The surface that the binder covered on its target, a ferritin-like domain-containing protein from Acetobacteraceae, was a long and mostly helical face. Alanines lay among aromatic and leucine side chains there, with polar and charged groups scattered around them. The binder was a 73-residue miniprotein of two helices joined by an acidic loop.

Target sequence: MTDSIQDIYITGLVNARAVETQAIQLLSRQVERLENYPEMEAVLRRHITESEAQRDRLDHLLEELGTSNSTVKDMVTGLMANMAALGHAVAPDEVIKNSLANYAFEHYEIATYNSLLTLADLAGHASAPAALKQSLTEEQRMAQWCADHLDATTRRYVQLRVSGEKAGV

Starting binder sequence: SEETEEELYEAIEELQQVKQEFMSLFAELIKSSGDDDDEEEDERMAELLEELAEKLPRIEKLEARIKELARQQ

Here is the predicted structure of the unmutated complex.
């Protein structure tokens, strides 16, 4: 309980940046395995691009605060236990499991950007809301897509299983 | 006030802890092997998803609490 609001905010930005890097890797591994879900593949590829932009926006915000690359690397190293687990995970090879995991992860990201908006206000980082709200909107849209398409994905899975085709990818 | 500021920092710390717990569970969720889809693994996955789902409302409540406390500053 000794960290300043500024320190808490910077740590939050660094954590969010690390999370975006892991989201890119996780979604990329999912995309590489998909064979029978072309709409999902397209949406995931688009969201990878969105996550790259979100990471770039976080980098810009950190730069505005005078945070060096060496400082970011030091903070990430101290935070990496959970992030290392994400980076080494083999993507699940079942599309239903991946769809549920993605839905949960997108809601985590929504919570992250909401928290960062409050912290940015407390820290007085006046330029941050525009970038953070853009990222939040993108995550909300993706979470909604996940919710709207779980039924269609499940029906596709069953159809493929019944026909004897590969259903999990 | 000092009391409200202390409550703000406590809520921030608790939110960080719940988010860390969420990510630990999520990391376990995505570690499943593509080569070994057995019944025990499916049951564990369901447990992890349920725990993750339970943490989301807690995170939302903490965010709302922090926002209100920040307004009082």
């Amino acid at each position: 309980m000794t960290d300043s609001i500024q320190d808490i905010y910077i740590t939050g930005l660094v954590n969010a940046r690390a999370v975006e890097t892991q989201a890119i890797q996780l979604l990329s591994r999912q995309v590489e395995r998909l064979e029978n879900y072309p709409e999902m593949e397209a949406v995931l590829r688009r969201h990878i691009t969105e996550s790259e932009a979100q990471r770039d926006r976080l980098d810009h915000l950190l730069e505005e605060l005078g945070t060096s690359n060496s400082t970011v690397k030091d903070m990430v190293t101290g935070l990496m236990a959970n992030m290392a687990a994400l980076g080494h995970a083999v993507a699940p090879d079942e599309v239903i499991k991946n769809s549920l995991a993605n839905y949960a992860f997108e809601h985590y990201e929504i919570a992250t950007y909401n928290s960062l908006l409050t912290l940015a206000d407390l820290a007085g980082h006046a330029s941050a809301p525009a970038a953070l709200k853009q990222s939040l909107t993108e995550e909300q849209r993706m979470a909604q897509w996940c919710a709207d398409h779980l039924d269609a994905t499940t029906r596709r899975y069953v159809q493929l299983r019944v026909s004897g085709e590969k259903a999990g990818v | 006030s000092e009391e409200t500021e202390e409550e703000l920092y406590e809520a921030i710390e608790e939110l960080q802890q719940v988010k860390q717990e969420f990510m630990s569970l999520f990391a376990e969720l995505i570690k499943s092997s593509g080569d070994d889809d057995d019944e025990e693994e499916d049951e564990r996955m369901a447990e992890l998803l349920e725990e993750l789902a339970e943490k989301l409302p807690r995170i939302e409540k903490l965010e709302a609490r922090i926002k209100e406390l920040a307004r009082q500053q």

None of these binders was made or assayed, and every structure and effect on binding was computed.

In the starting model, binder helix 1 laid Phe22, Met23 and Phe26 across a patch that included target Ala101, Ala104, Phe105 and Tyr108. Along helix 2, binder Met45, Leu49, Leu56, Glu63 and Ala70 met target Lys97, Leu100, His107, Ala111 and Leu122, respectively. Each design was made from the best one so far, called the reference, and compared with it. All edits were in the binder.

The first design, p.Ile30Met + p.Ser32Thr + p.Asp36Pro, was predicted to bind better than the starting sequence. Binder Ile30 had rested against target Leu26, Leu86 and Ala89, whereas the more flexible methionine brushed a wider area that reached target Lys97, Asn98 and Ala101. In the binder loop, Ser32 had only grazed target Val90 and Pro92, but Thr32 hydrogen-bonded to target Lys97 through both backbone and side chain. Binder Pro36 came lightly against target Tyr157 and Arg161, where the aspartate had had no lasting partner. Anchoring of the loop may explain the gain, although no edit was tested alone. All three entered the reference.

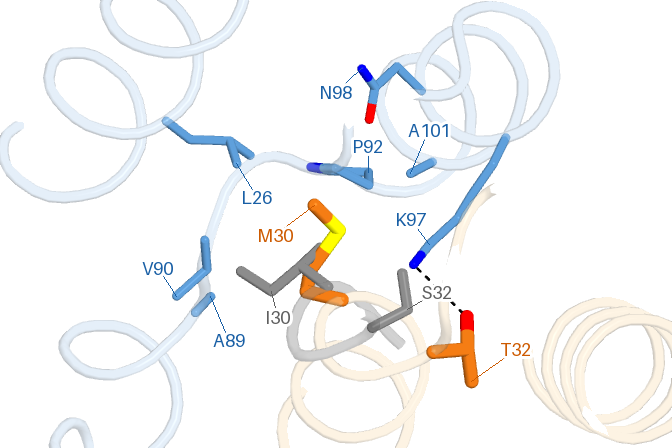
Edits p.Ile30Met and p.Ser32Thr near target Leu26, Ala89, Lys97 and Ala101, with old side chains in gray, new ones in orange and target residues in blue. Each close-up shows one of several predicted models, with close polar atoms joined by dashes; the text counts only contacts that most of the models share.

With p.Met45Leu, the binder was predicted to bind worse. The methionine in helix 2 had lain against target Lys97, which leucine scarcely reached. The hydrocarbon stem of a lysine offers a nonpolar surface, and a long, unbranched side chain probably followed it more easily than a shorter, forked one. The reference kept Met45.

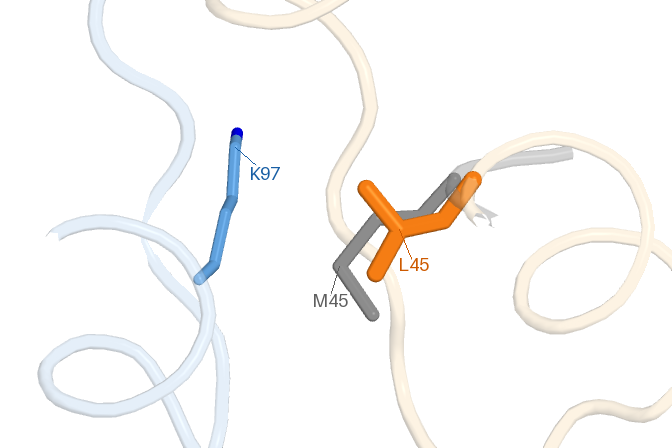
The edit p.Met45Leu beside target Lys97.

The edit p.Gln20Glu was predicted to be beneficial. In binder helix 1, Gln20 had made only glancing contact with target Asn82, while Glu20 formed a hydrogen bond to it through the binder backbone. Farther away, binder Ile66 gained contact with target Thr118. Because the new bond did not use the carboxylate, the benefit may have come from a small adjustment in how the helices sat. This design became the reference.

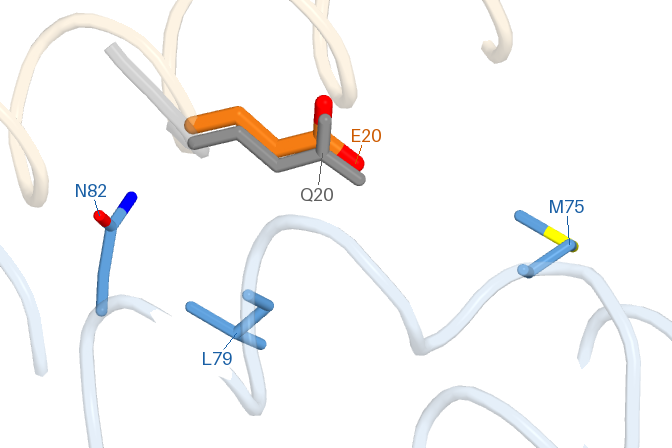
The edit p.Gln20Glu with target Met75, Leu79 and Asn82.

The design carrying p.Leu49His was predicted to bind far worse. Leu49, in binder helix 2, had made a hydrophobic contact with target Leu100. With histidine the binder could not be placed reliably, so its new contacts were unknown. A polar, flat imidazole was plausibly a poor partner for the target leucine, and the edit was dropped.

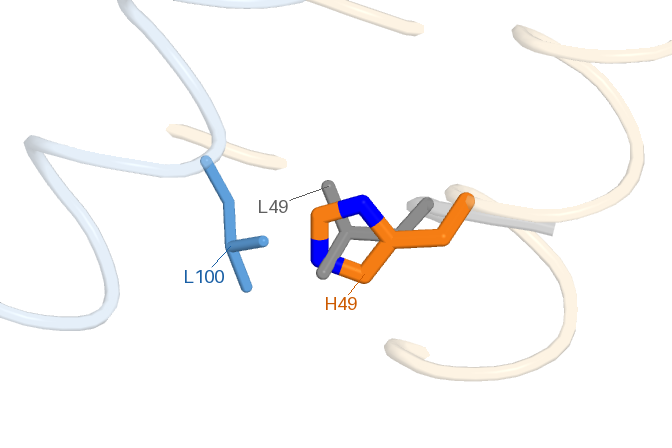
The edit p.Leu49His beside target Leu100.

Together, p.Phe26Ile + p.Glu63Ile + p.Ala70Met were predicted to be strongly deleterious. The ring of binder Phe26 had spanned target Leu86, Ala101 and Phe105; the smaller isoleucine kept Phe105 and picked up target Ala104, but lost the others. Binder Ile63 met target Asn114 instead of Ala111, and binder Met70 extended beyond target Leu122 to Thr118 and Asp121. Binder Met30 also settled against target Ala101. Loss of the central ring may have outweighed these additions, but the combination could not establish that. The reference was unchanged.

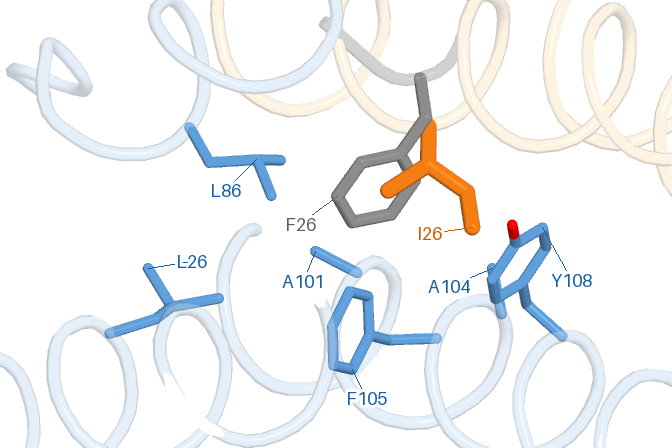
The edit p.Phe26Ile among target Leu86, Ala101, Ala104 and Phe105.

With p.Ala70Pro, binding was predicted to be far worse. Binder Ala70 had sat against target Leu122 near the end of helix 2, and the proline design gave no trustworthy arrangement of the complex. Proline lacks the amide hydrogen needed for a helical hydrogen bond, and its ring crowds the preceding turn, so distortion of the helix end was a reasonable explanation. Alanine was retained.

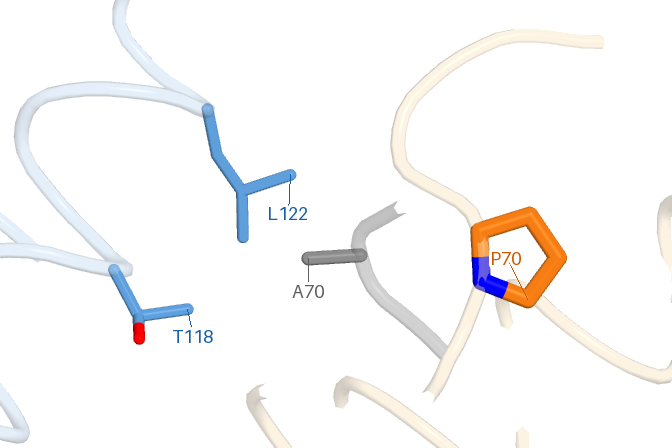
The edit p.Ala70Pro with target Thr118 and Leu122.

The p.Glu63Val design was predicted to bind better. Binder Glu63 had touched target Ala111, and valine kept that contact while adding target Asn114. Elsewhere, binder Met23 lost its contact with target Asn82. A compact nonpolar group probably suited the alanine's methyl better than a carboxylate, which is costly to withdraw from water. The similar isoleucine had appeared here only alongside other edits, so its own effect remained unknown. Val63 was carried forward in the new reference.

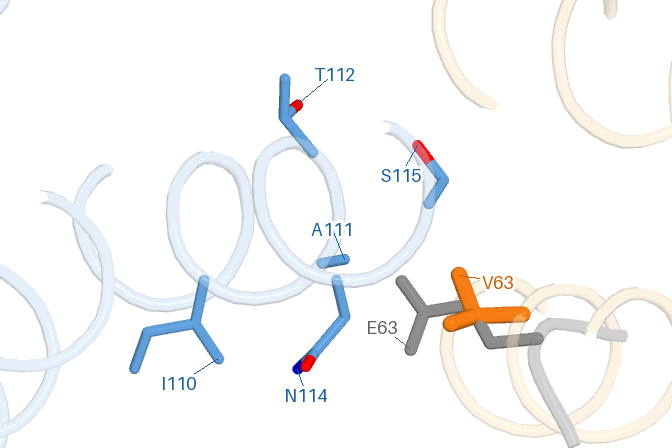
The edit p.Glu63Val near target Ala111, Asn114 and Ser115.

The combination p.Leu8Lys + p.Lys31Tyr + p.Leu49Ser was predicted to bind far worse and was not kept. Binder Lys8 lay more fully against target Leu122 than the leucine had, and binder Tyr31 reached target Ala85 from a previously unengaged position. Binder Ser49, however, lost hold of target Leu100. Binder Ile12, Lys19 and Met30 gained packing with target Leu119, Thr112 and Leu26, respectively, while binder Leu29 left target Ala101 and the backbone bond from binder Thr32 to target Lys97 disappeared. Given the histidine result, removal of Leu49 was the likeliest cause, though it was not isolated here.

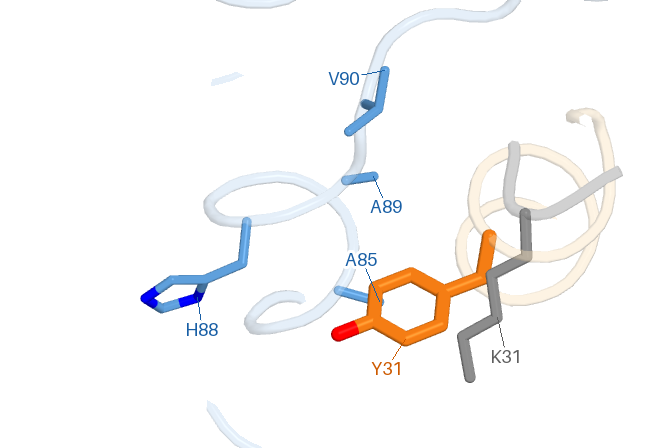
The edit p.Lys31Tyr near target Ala85, His88, Ala89 and Val90.

The edit p.Lys19Gln was predicted to be neutral. Like the lysine, glutamine in binder helix 1 lay along target Tyr108 and hydrogen-bonded to target Thr112, and binder Glu20 gained contact with target Gly78. Both lysine and glutamine offer a methylene stem with a polar tip, which suggested that the positive charge was dispensable. The reference kept Lys19.

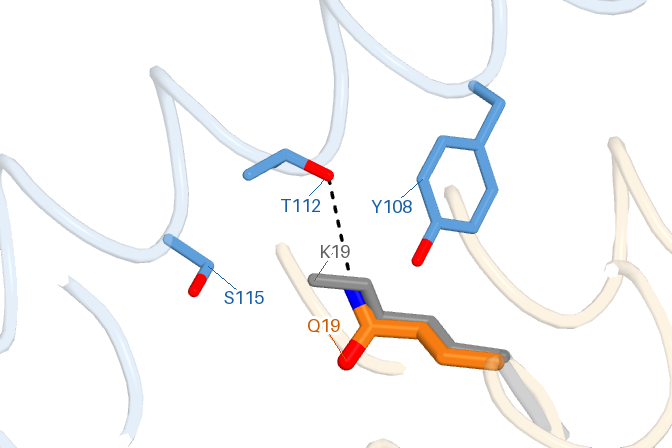
The edit p.Lys19Gln with target Tyr108, Thr112 and Ser115.

After p.Phe22Met, the binder was predicted to bind far worse. Binder Phe22 had covered target Ala104 and Tyr108, but methionine held only the tyrosine, and the binder shifted on the surface. Binder Phe26 moved from target Ala101 to Ala104, and binder Thr32 lost its backbone bond to target Lys97. New contacts of binder Met30 with target Leu26 and binder Leu49 with target Lys97 did not compensate. The broad, rigid ring apparently filled the space above the small alanine in a way that a flexible chain could not. Phe22 stayed.

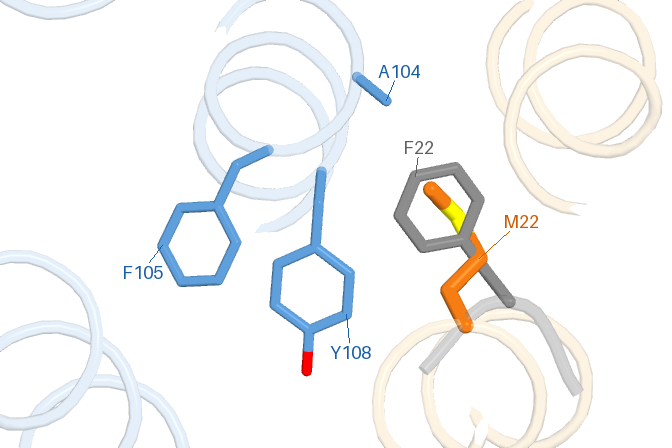
The edit p.Phe22Met beside target Ala104, Phe105 and Tyr108.

For p.Gln16Tyr, the predicted effect was neutral. Gln16 in binder helix 1 had had no persistent partner, whereas tyrosine leaned on target Ile8 and Thr11 and hydrogen-bonded to the backbone of that isoleucine. Binder Ile12 and Leu56 gained target Leu119 and Tyr108, respectively, but binder Ile66 lost target Thr118. The gains and the loss may have offset each other, and the edit was not adopted.

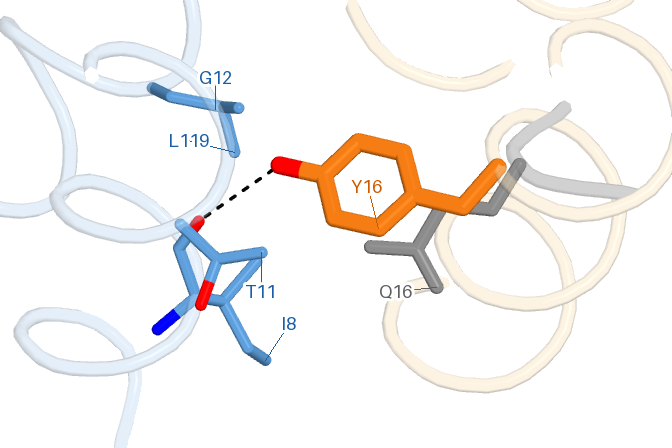
The edit p.Gln16Tyr near target Ile8, Thr11, Gly12 and Leu119.

The design p.Lys19Ile + p.Asp37Val + p.Leu49Phe was predicted to bind far worse and was discarded. Its placement on the target was too uncertain to interpret, leaving only the old contacts as a guide. The edits removed the group by which binder Lys19 bonded to target Thr112, and the charge by which binder Asp37, in the loop, formed a salt bridge with target Arg161. They also put a bulkier ring in place of the leucine facing target Leu100. Any of these could have contributed, although binder position 49 was again involved.

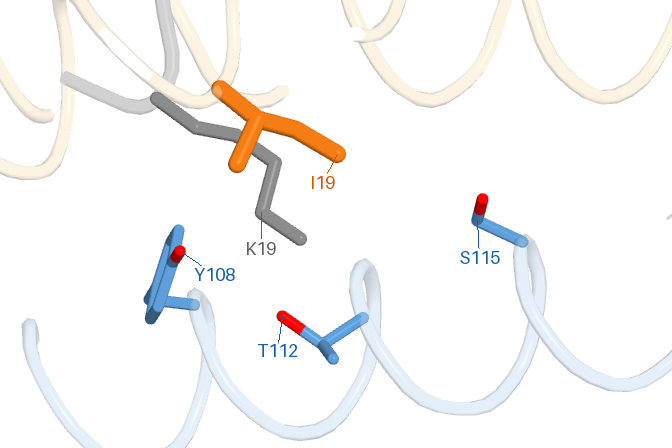
The edit p.Lys19Ile with target Tyr108, Thr112 and Ser115.

In combination, p.Leu8Phe + p.Phe22Leu + p.Phe26Tyr were predicted to be strongly deleterious. Binder Phe8 covered target Thr118, Leu119 and Leu122, where leucine had only skimmed Leu122, and binder Leu22 still met target Ala104 and Tyr108. Binder Tyr26 kept target Leu86 and Ala101 and hydrogen-bonded to target Asn98, but gave up target Leu26 and Phe105. Along helix 1, binder Leu15 gained target Tyr108 and Ala111, and binder Gln16 bonded to target Asn15. Meanwhile binder Tyr9 and Met23 lost target Ile5 and Tyr108, respectively, and binder Lys19 lost its bond to target Thr112. Altering both central phenylalanines may have reseated the helix unfavorably, but the individual effects could not be separated. None of the edits was kept.

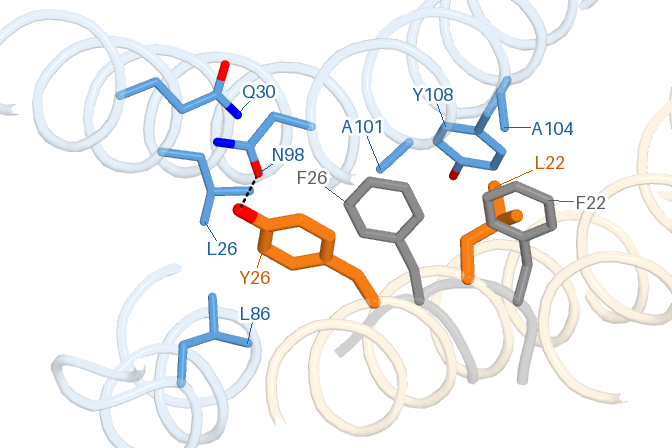
Edits p.Phe26Tyr and p.Phe22Leu near target Leu86, Asn98, Ala101, Ala104 and Tyr108, with the old binder superimposed on the new pose.

With p.Ser24Gln, the binder was predicted to bind about as well as the reference. Ser24 in binder helix 1 had made no sustained contact, and the longer glutamine only just reached target Asn82. The position seemed too peripheral for this exchange to matter, and serine remained.

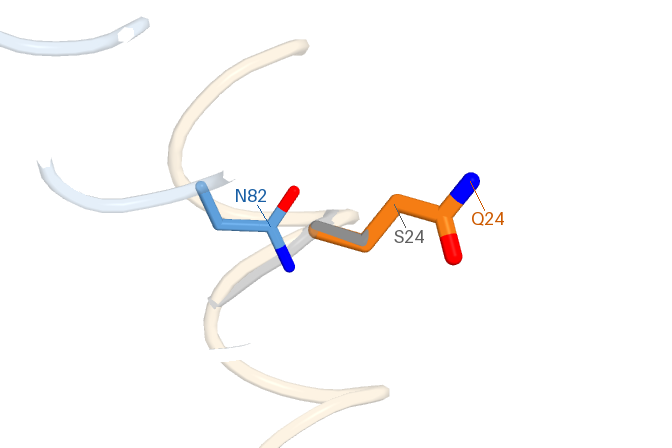
The edit p.Ser24Gln beside target Asn82.

The edit p.Glu60Asp was predicted to be neutral. Glu60 in binder helix 2 had grazed target His107, and aspartate, shorter by one methylene, fell out of regular contact. So faint an interaction had probably contributed little. The reference stood.

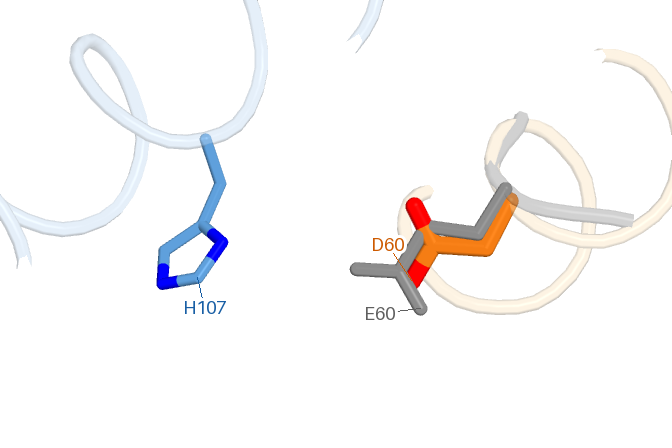
The edit p.Glu60Asp beside target His107.

Predicted binding was essentially unchanged by p.Gln73Leu. At the binder's C-terminus, glutamine and leucine alike made only marginal contact with target Leu122. Chain ends are often mobile, which may explain why a more hydrophobic side chain brought no advantage. The edit was left out.

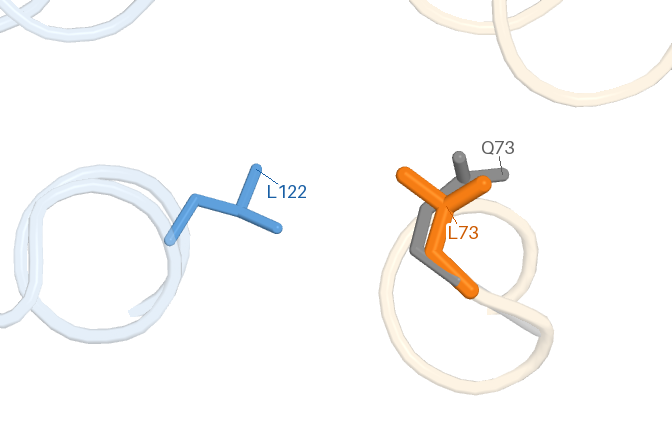
The edit p.Gln73Leu beside target Leu122.

The p.Lys19Met design was predicted to bind much like the reference. Methionine gave up the lysine's hydrogen bond to target Thr112 but made nonpolar contact with target Tyr108, Ala111 and Thr112. Binder Met23 and Gln73 also closed on target Asn82 and Leu122, respectively. Taken with the glutamine result, this suggested that a long, flexible side chain against the target tyrosine was sufficient, with packing able to stand in for the bond. Lys19 was retained.

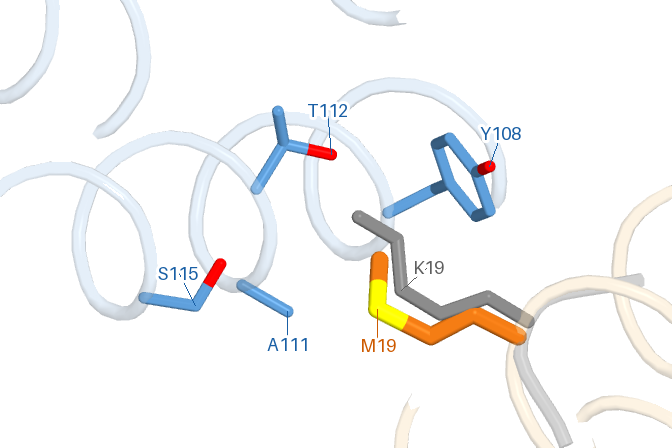
The edit p.Lys19Met with target Tyr108, Ala111, Thr112 and Ser115.

A neutral effect was predicted for p.Lys67Arg. Lys67 in binder helix 2 had brushed target Thr118, and arginine touched target Asn114 and Thr118 just as lightly. With the charge conserved and no firm interaction added, there was apparently little to distinguish them, and the reference kept lysine.

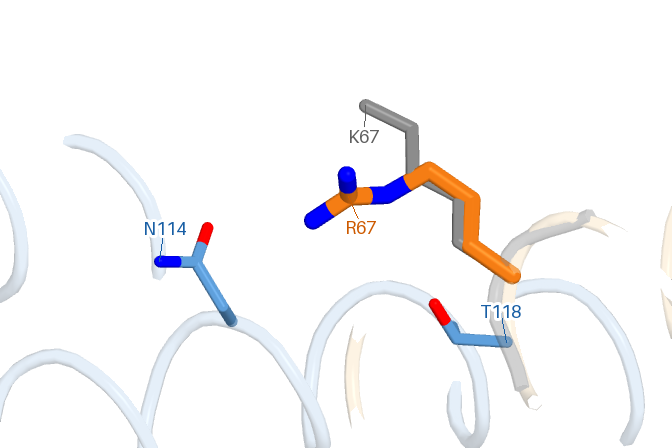
The edit p.Lys67Arg near target Asn114 and Thr118.

The best design overall was p.Gln20Glu + p.Ile30Met + p.Ser32Thr + p.Asp36Pro + p.Glu63Val. It was predicted to bind far better than the starting binder, and its interface was modelled with confidence.

Final binder sequence: SEETEEELYEAIEELQQVKEEFMSLFAELMKTSGDPDDEEEDERMAELLEELAEKLPRIEKLVARIKELARQQ

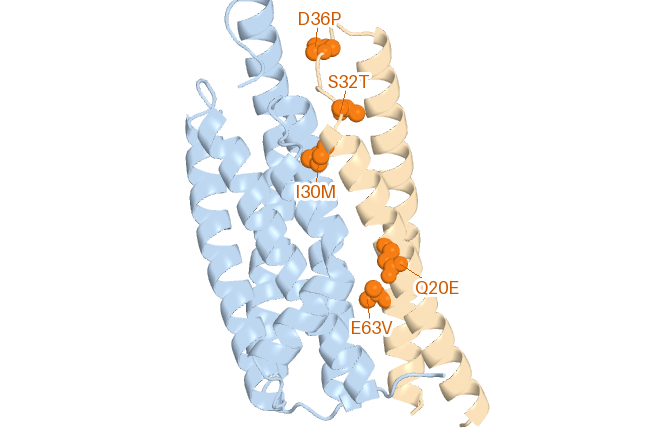
The whole final complex, with the target in pale blue, the binder in pale orange and side chains that differ from the start as orange spheres.

The predictions favored a binder with an aromatic center: Phe22 over target Ala104 and Tyr108, and Phe26 among target Leu26, Leu86, Ala101 and Phe105. The case for binder Phe22 rested on a single edit, whereas Phe26 was changed only in combinations. On helix 2 they favored nonpolar side chains matched to their partners, with the long binder Met45 along target Lys97, binder Leu49 against target Leu100, the compact binder Val63 at target Ala111 and Asn114, and the helix-forming binder Ala70 beside target Leu122.

Around this core, the predictions favored binder Glu20 and, as a group, Met30, Thr32 and Pro36. In the final model the backbones of binder Met30 and Thr32 bonded to target Lys97, and binder Asp37 paired with target Arg161. Binder position 19 accepted lysine, glutamine or methionine, and the edits tried at 16, 24, 60, 67 and 73 made little difference. The changes to avoid, as modelled, were trading the central phenylalanines for smaller side chains, replacing Leu49, shortening Met45 to leucine and placing proline at position 70. Added contacts at the margins did not rescue any design in which the hydrophobic center had been altered.